Researcher: How does a nanobody hold on to a surface made mostly of beta strands, where greasy side chains lie among polar groups that must give up their water on binding? The target is a bacterial copper-binding protein, and both chains are numbered sequentially, without antibody numbering.

Target: MADGPVATGKTVSVPATTSGSKTLHVKMESTKFVPDEVTVETGTTIIWVNEDTVKHNVTSSDGSFQSEDLVKGGAYSFTFREPGTYEYTCTLHPPGMKGTVIVED

Starting nanobody: QVQLVESGGGLVQPGGSLRLSCAASGSISNMLAVGWYRQAPGEQRESVASMFVFGKYYYADSVKGRFTISRDNAKNTVALQMNSLKPEDTAVYYCHALGLEGDGGKNYWGQGTQVTVSS

Here is the predicted structure of the unmutated complex.
């Protein structure tokens, strides 16, 4: 199992805490998710905050989560309870504005 | 099940100050975000200021340096100190919280308090 980057230049792993809520911030700026790929454990809540001047949303490819269109300063959260790989996009700015959440047990 | 109630709105002259307060019926210490939005007639609601659980603040560009958000977890309140008020700050101000419920976060909104900046 390689722990090095699979794609160039990012992956953030956060150590587990038992039954405690873990949170991770992903920002939306310059029509990108930052970071655009994260690895988290089950039970992690991700909070997306729109820091861009235009509206954005967070829409999963498999339909498991979807935000409203968020104004600047607006936020959306989702708690990932099942292991898996979750692709998502902003439907207002395809195809370049996309992200991935990798959830590990 | 959190209820949010705003107070402190009113009429003020340009350049004046107001302090808005938001009392919560349940604990706000576990919220993912607490903050203030505002909406003027005929306009979209905008985020004014927020405190996030990850330790960062958001302020709208139009209020930076004039408004300060704070939280008192013991009193279960969120406040917005508004200084150097301008007519364009006239709006209904809503307290907001983003909480953990189910898989997605839950938004809690107050009923709103009117702020009018006018000579």
């Amino acid at each position: 199992m390689a722990d090095g980057p699979v794609a160039t230049g990012k992956t953030v792993s956060v150590p587990a805490t038992t039954s405690g809520s873990k949170t991770l911030h992903v920002k939306m700026e310059s029509t990108k998710f930052v970071p655009d790929e994260v690895t988290v454990e089950t039970g992690t809540t991700i909070i997306w905050v729109n820091e861009d001047t235009v509206k954005h949303n967070v829409t999963s490819s498999d339909g498991s989560f979807q935000s409203e269109d968020l104004v600047k300063g607006g936020a959306y959260s989702f708690t990932f309870r099942e292991p898996g790989t979750y692709e998502y996009t902003c439907t207002l700015h395809p195809p370049g504005m996309k992200g991935t959440v990798i959830v590990e047990d | 099940q959190v209820q949010l109630v705003e107070s402190g709105g009113g009429l003020v002259q340009p350049g004046g100050s107001l302090r808005l307060s938001c009392a919560a019926s349940g604990s706000i210490s576990n919220m993912l975000a607490v903050g203030w939005y505002r909406q003027a007639p005929g306009e979209q609601r905008e985020s004014v200021a927020s405190m996030f659980v990850f330790g960062k603040y958001y302020y709208a560009d139009s209020v930076k340096g004039r408004f300060t958000i704070s939280r008192d977890n013991a009193k279960n309140t969120v406040a917005l100190q508004m200084n150097s008020l301008k007519p364009e700050d006239t709006a209904v101000y809503y307290c907001h919280a983003l909480g953990l419920e189910g898989d997605g976060g839950k938004n809690y909104w107050g009923q709103g308090t009117q702020v009018t900046v006018s000579s």

Modeller: Every structure and every shift in binding here is computed, not measured. In the starting model, binder L32, F52 and F54 cover a patch formed by target H25, I47 and V49. Binder Y58 and D61 meet target K72, while CDR3 runs along the target strand carrying S77 and T79. Each variant is compared with the template, meaning the best design so far.

Researcher: Which direction does predicted binding move with K to M at position 56, in CDR2?

Modeller: Upward. The lysine only grazes target H25, whereas methionine rests against target M1, and binder F52 gains contact with target A75. A long, uncharged side chain is probably easier to bury here than a charged one. This variant becomes the template.

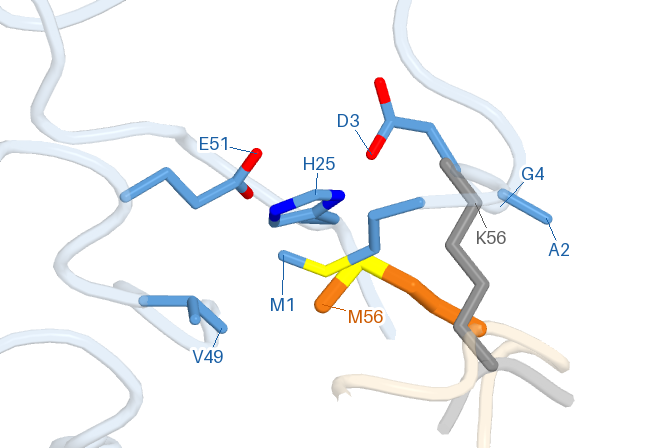
K to M at position 56 near target M1, H25, V49 and E51, with the old side chain gray, the new one orange and target residues blue. Throughout, dashed lines are the polar contacts of just the one model drawn; some don't hold up in repeat predictions, and the text doesn't count them.

Researcher: Do V to P at position 53 and Y to W at position 57, both in CDR2, raise, lower or preserve binding?

Modeller: They lower it sharply in the prediction, leaving no reliable docked structure. Binder V53 only brushes target T23 and I47, and Y57 brushes M1 and A2, so lost contacts explain little. Proline could distort the loop or tryptophan could crowd it, but the two effects cannot be separated. The template stays.

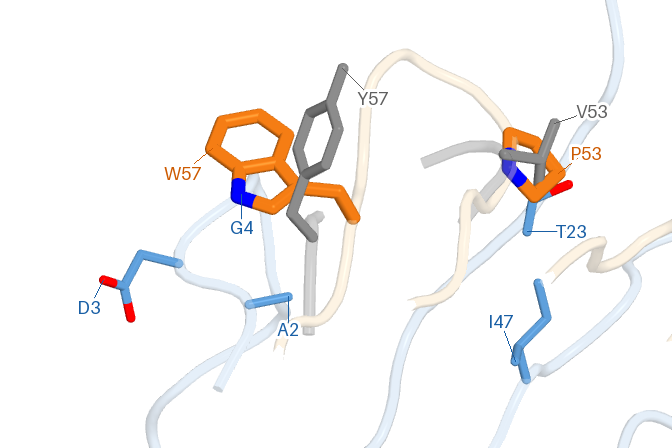
V to P at position 53 and Y to W at position 57, with target A2, D3, T23 and I47.

Researcher: Imagine the template with only F to E at position 52, also in CDR2. How would its affinity compare?

Modeller: Predicted affinity is far lower, and the binder finds no convincing placement. The phenylalanine lies against target V49 and A75. Neither side chain can compensate a carboxylate for losing its water, which likely explains why this spot suits a hydrophobic ring. F52 remains.

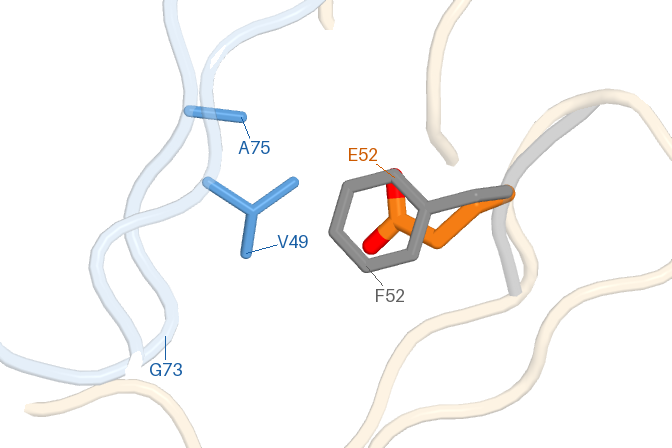
F to E at position 52, laid onto the template's pose beside target V49, G73 and A75.

Researcher: True or false: with F to L at position 54 in CDR2 and L to F at position 98 in CDR3, the binder no longer binds as well as the template.

Modeller: True, it is predicted to bind far less well, with no dependable pose. In the template, F54 covers target H25 and I47, and L98 touches target A75. Both replacements are still hydrophobic, so shape probably matters, though either change could be responsible. Neither is kept.

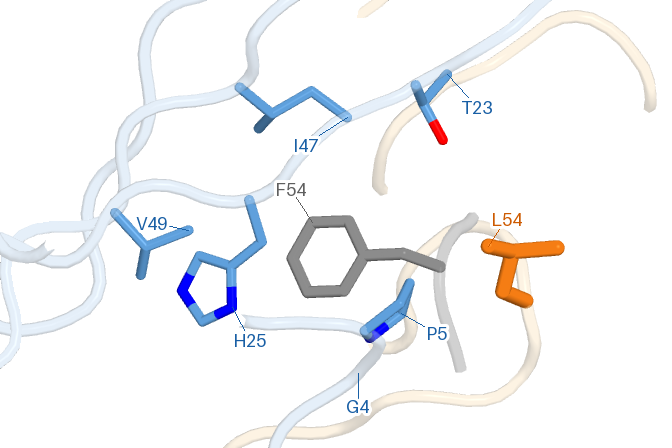
F to L at position 54, laid onto the template's pose near target H25, I47 and V49.

Researcher: Which way does binding go with Y to E at position 58 in CDR2 and D to F at position 103 in CDR3?

Modeller: Steeply downward in the model, and the docking becomes uncertain. Binder Y58 leans on target K72 and G73. Binder D103 lies against target F78 and R81, forms a salt bridge with that arginine and hydrogen-bonds to T79 through the backbones. The variant gives up both a ring and a charge pair, so the cost cannot be assigned to either. The template stands.

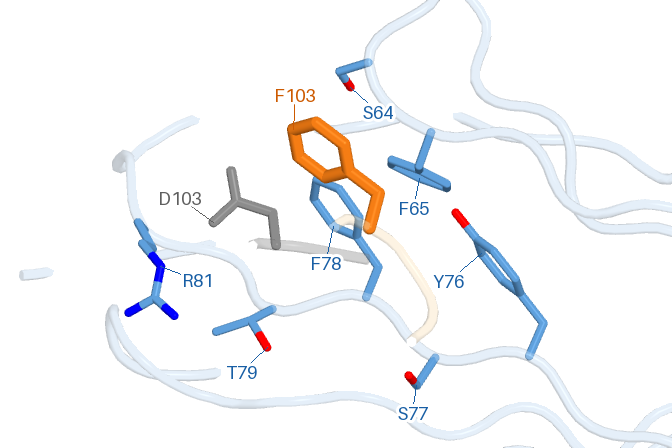
D to F at position 103, laid onto the template's pose near target F78, T79 and R81.

Researcher: Does L to D at position 98 raise, lower or preserve binding?

Modeller: It lowers predicted binding greatly, and no trustworthy complex emerges. Leucine gives the methyl group of target A75 a nonpolar neighbour. Aspartate is shorter and charged, so it presumably loses that fit and is costly to bury. L98 stays.

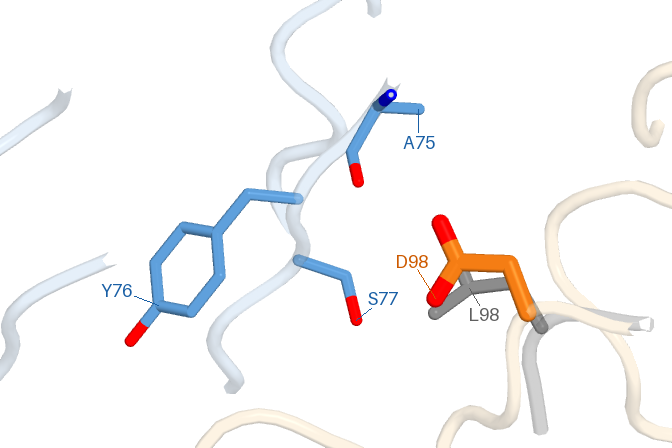
L to D at position 98, laid onto the template's pose beside target A75, Y76 and S77.

Researcher: Suppose the only difference is G to S at position 105, in CDR3. How does affinity compare?

Modeller: Predicted affinity is higher. Glycine can hydrogen-bond to target S77 only through its main chain. Serine nestles against S77 and uses its side chain to bond to that residue's backbone. A small hydroxyl seems well suited to the polar groups along this strand, and the variant becomes the template.

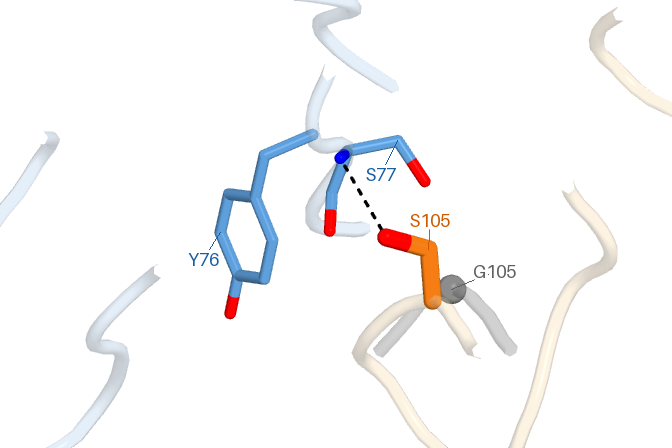
G to S at position 105, with target Y76 and S77.

Researcher: True or false: with M to S at position 56, the binder falls short of the template.

Modeller: True, its predicted binding is much weaker. In this template the methionine lies against target E51, so its partner varies between models. Serine makes no lasting contact, the binder shifts, and S105 loses its snug fit against target S77. Taken with the lysine result, this suggests that position 56 benefits from both reach and nonpolar character. M56 is retained.

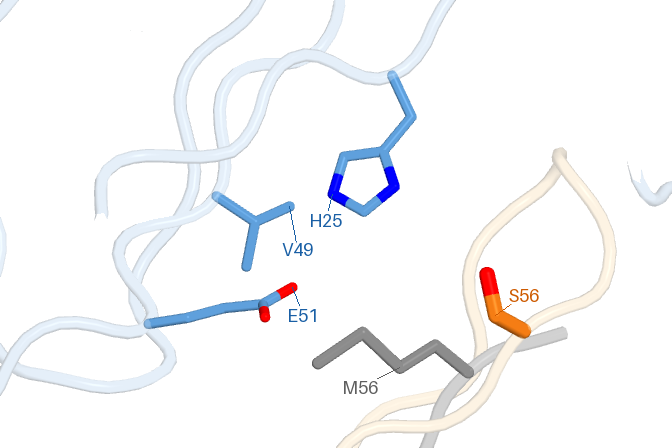
M to S at position 56, with target H25, V49 and E51.

Researcher: Where does binding move with L to P at position 98?

Modeller: Far downward by prediction, with no credible binding pose. Proline is nonpolar, but its ring folds back onto the main chain and removes an amide hydrogen. It may fail to reach target A75 as leucine does, or it may disturb the base of CDR3. The template keeps leucine.

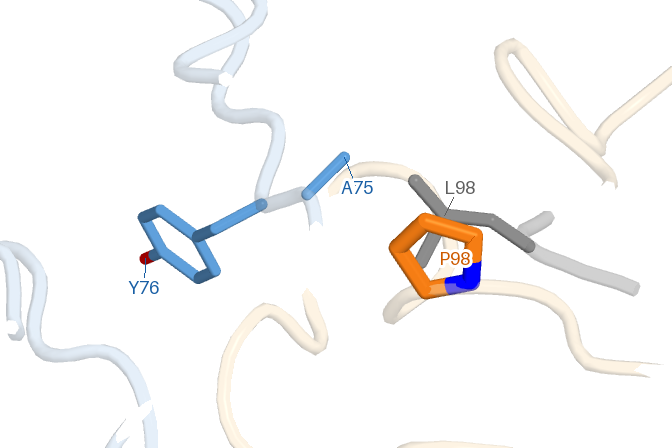
L to P at position 98, with target A75 and Y76.

Researcher: Do Y to F at position 58 and G to N at position 104, in CDR3, raise, lower or preserve binding?

Modeller: They raise it in the prediction. Phenylalanine keeps the tyrosine's contacts with target K72 and G73, so these do not need the hydroxyl. Glycine 104 only skims target Y76, S77 and F78, whereas asparagine hydrogen-bonds to Y76 and rests against F78. That is a plausible source of the gain, but neither change is tested alone. Both enter the template.

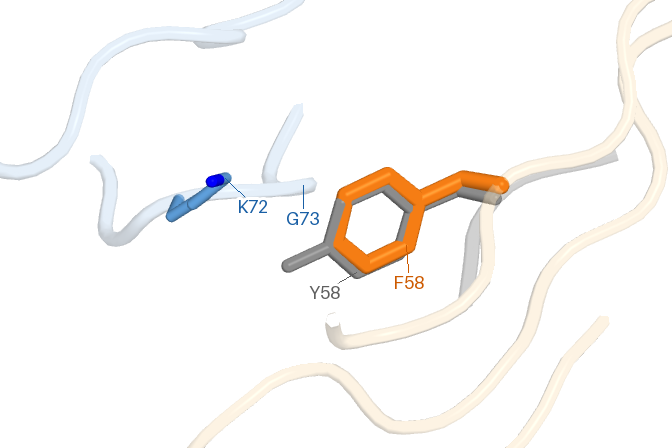
Y to F at position 58, with target K72 and G73.

Researcher: Picture the template with just N to D at position 30, in CDR1. How would affinity compare?

Modeller: Predicted affinity is roughly unchanged. Neither residue keeps any contact with the target, so the added charge probably stays in water. The change is not carried forward.

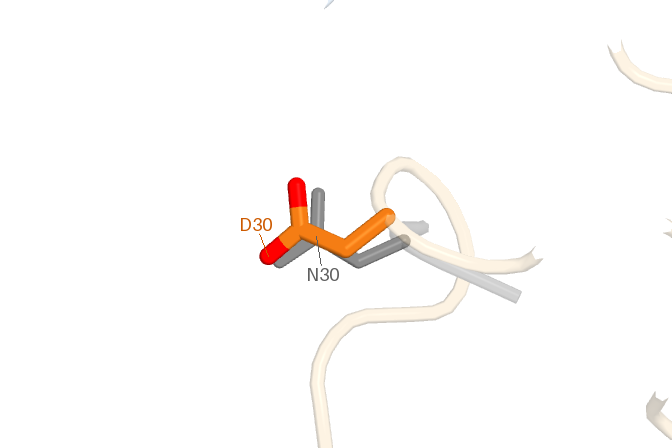
N to D at position 30, with no target residue close enough to be drawn.

Researcher: True or false: G to I at position 102 and N to F at position 104, both in CDR3, leave the binder weaker than the template.

Modeller: True, much weaker as modelled. Glycine 102 hardly meets target R81, while isoleucine bonds to it through the main chain. Phenylalanine 104 sits against target Y76 but loses the asparagine's hydrogen bond and its contact with F78. Those losses may matter, or the loop may need glycine's flexibility; the pair cannot tell us which. The template stays.

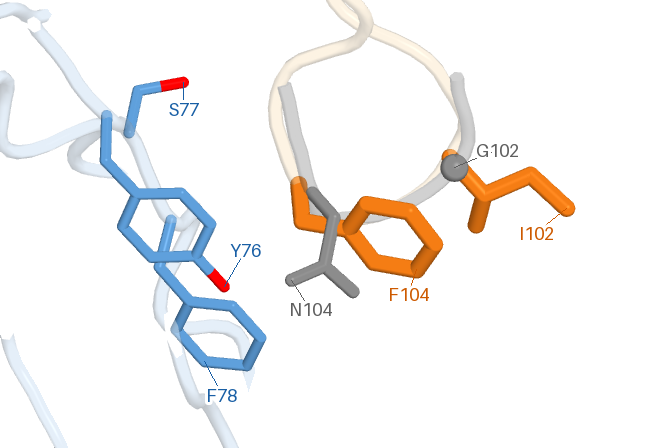
G to I at position 102 and N to F at position 104, with target Y76, S77 and F78.

Researcher: Which direction does binding take with N to R at position 107, in CDR3?

Modeller: Downward, the prediction says. The asparagine is only just in touch with target E68. Arginine might be expected to pair with that acid, but it hydrogen-bonds to the backbone of target A75 instead. The contacts do not explain the decline, although confining a long, charged side chain could cost more than the bond returns. N107 stays.

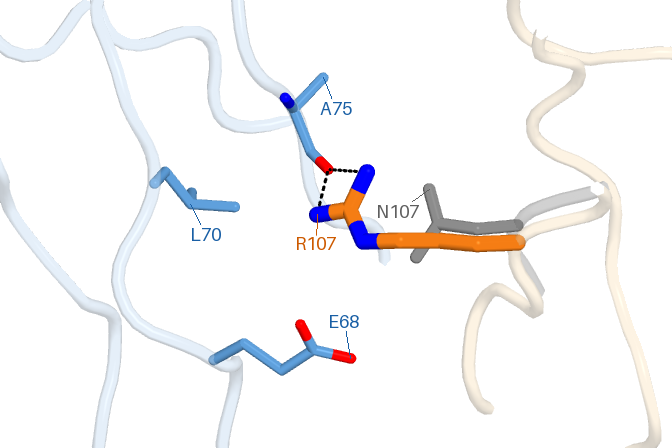
N to R at position 107, with target E68, L70 and A75.

Researcher: Do V to Y at position 53 and L to K at position 100, in CDR3, raise, lower or preserve binding?

Modeller: They preserve predicted binding. Valine only grazes target I47, while tyrosine reaches T23. Leucine is loosely beside target T45, S77 and T79, while lysine lies along T45 and hydrogen-bonds to it. Binder F52 also picks up target I47. The extra contacts bring no net benefit, so neither change is kept.

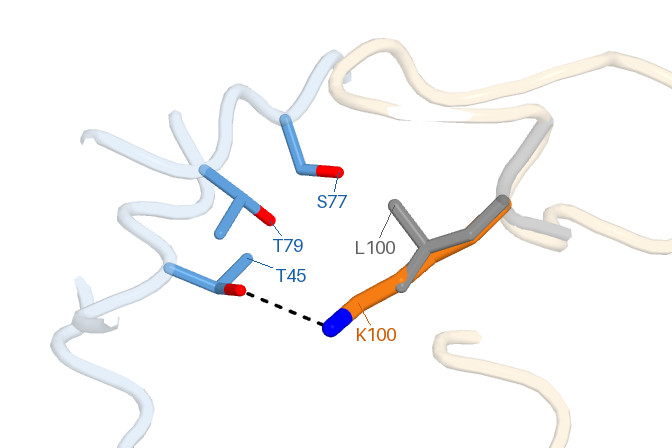
L to K at position 100, with target T45, S77 and T79.

Researcher: Imagine V to Y at position 53 paired instead with Y to I at position 57. How would affinity compare?

Modeller: Predicted affinity is comparable. Tyrosine 53 lies against target T17 and T23 and hydrogen-bonds to T23, while neither residue at 57 holds a contact. Binder F52 gains target I47 and N104 settles closer against Y76, but binder L32 loses I47. The gains and the loss may offset each other. The template is unchanged.

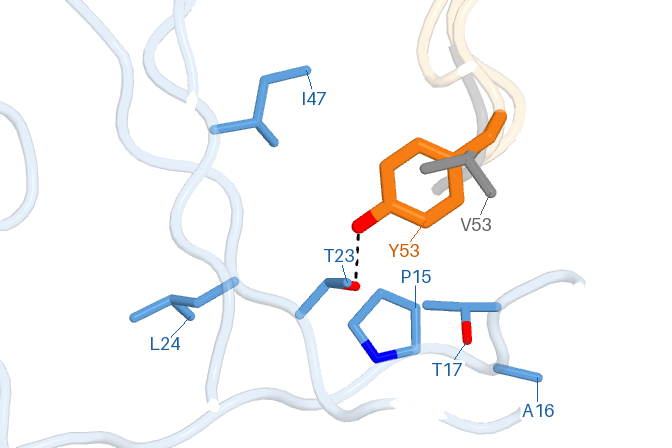
V to Y at position 53, with target T17, T23 and I47.

Researcher: True or false: with F to D at position 58 and S to G at position 105, the binder no longer matches the template.

Modeller: True, predicted binding is far poorer. Aspartate lets go of target K72 despite their opposite charges, and scarcely reaches G73. Glycine keeps main-chain bonds to target S77 but lacks serine's side-chain contacts. The binder shifts, with M56 moving from target E51 to H25 and V49. Glycine was already the less favored residue at 105, so both changes may contribute. Neither is adopted.

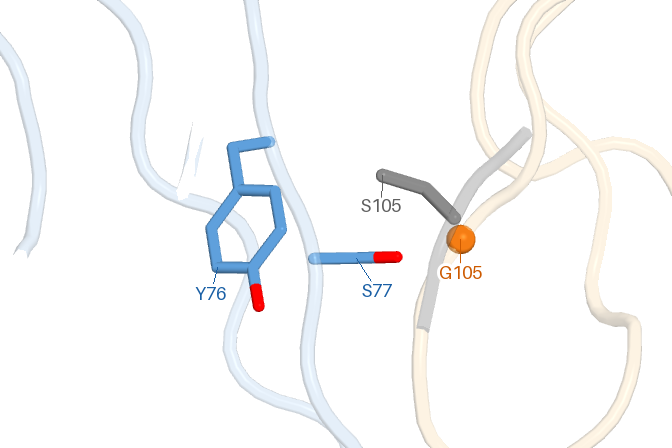
S to G at position 105, with target Y76 and S77.

Researcher: Which direction does binding move with L to K at position 100 alone?

Modeller: Nowhere; the prediction stays flat. Lysine replaces leucine's loose contacts with hydrogen bonds to target T45 and T79, but it also puts a positive charge near target R81. Repulsion and the cost of shedding water may cancel those bonds. L100 stays.

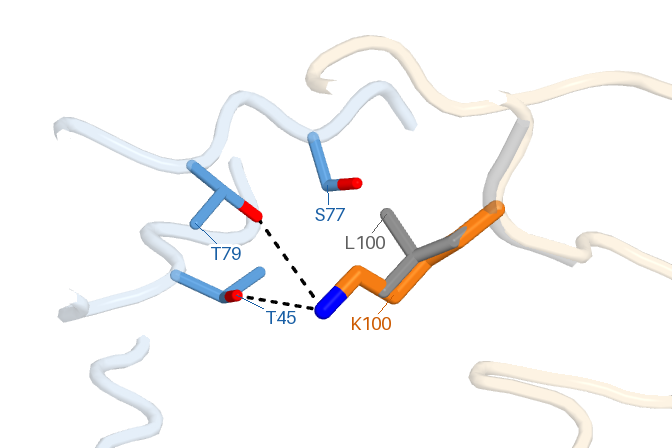
L to K at position 100 on its own, with target T45, S77 and T79.

Researcher: Which design comes out best overall?

Modeller: The one carrying K to M at position 56, Y to F at position 58, G to N at position 104 and G to S at position 105. It is predicted to bind far better than the starting nanobody, and its interface is modelled with confidence.

Final nanobody: QVQLVESGGGLVQPGGSLRLSCAASGSISNMLAVGWYRQAPGEQRESVASMFVFGMYFYADSVKGRFTISRDNAKNTVALQMNSLKPEDTAVYYCHALGLEGDNSKNYWGQGTQVTVSS

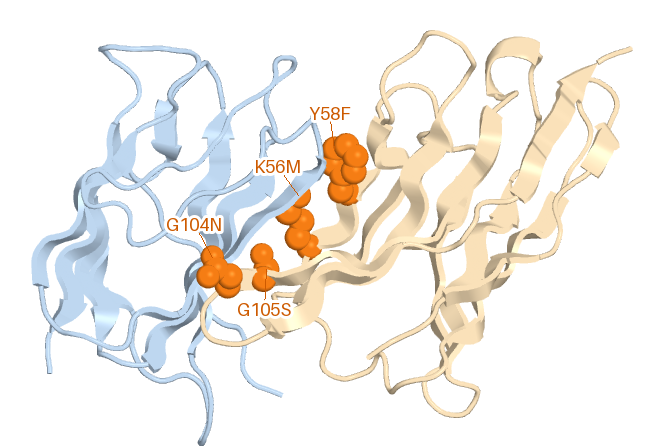
The whole final complex, with the target pale blue, the binder pale orange and the side chains that differ from the start as orange spheres.

Researcher: So what does this target want from a binder?

Modeller: The predictions favor well-fitted hydrophobic cover over target H25, I47, V49 and A75, supplied by binder L32, F52, F54 and L98. They also favor a long, uncharged side chain at binder position 56 and a ring at 58 against target K72 and G73. Along target Y76 to T79, they favor compact polar residues: D103, N104 and S105. Binder D61 and D103 form salt bridges with target K72 and R81. Of all these, only positions 52, 56, 98 and 105 are tested singly, so the others are less certain.

The predictions argue against acids at 52 or 98, proline at 98, serine at 56 and arginine at 107. Pairs of changes that put an acid at 58, or phenylalanine at 103 or 104, also fare badly. Added contacts at 53 and 100 bring no predicted gain, so a new hydrogen bond is not in itself a reason to keep a change.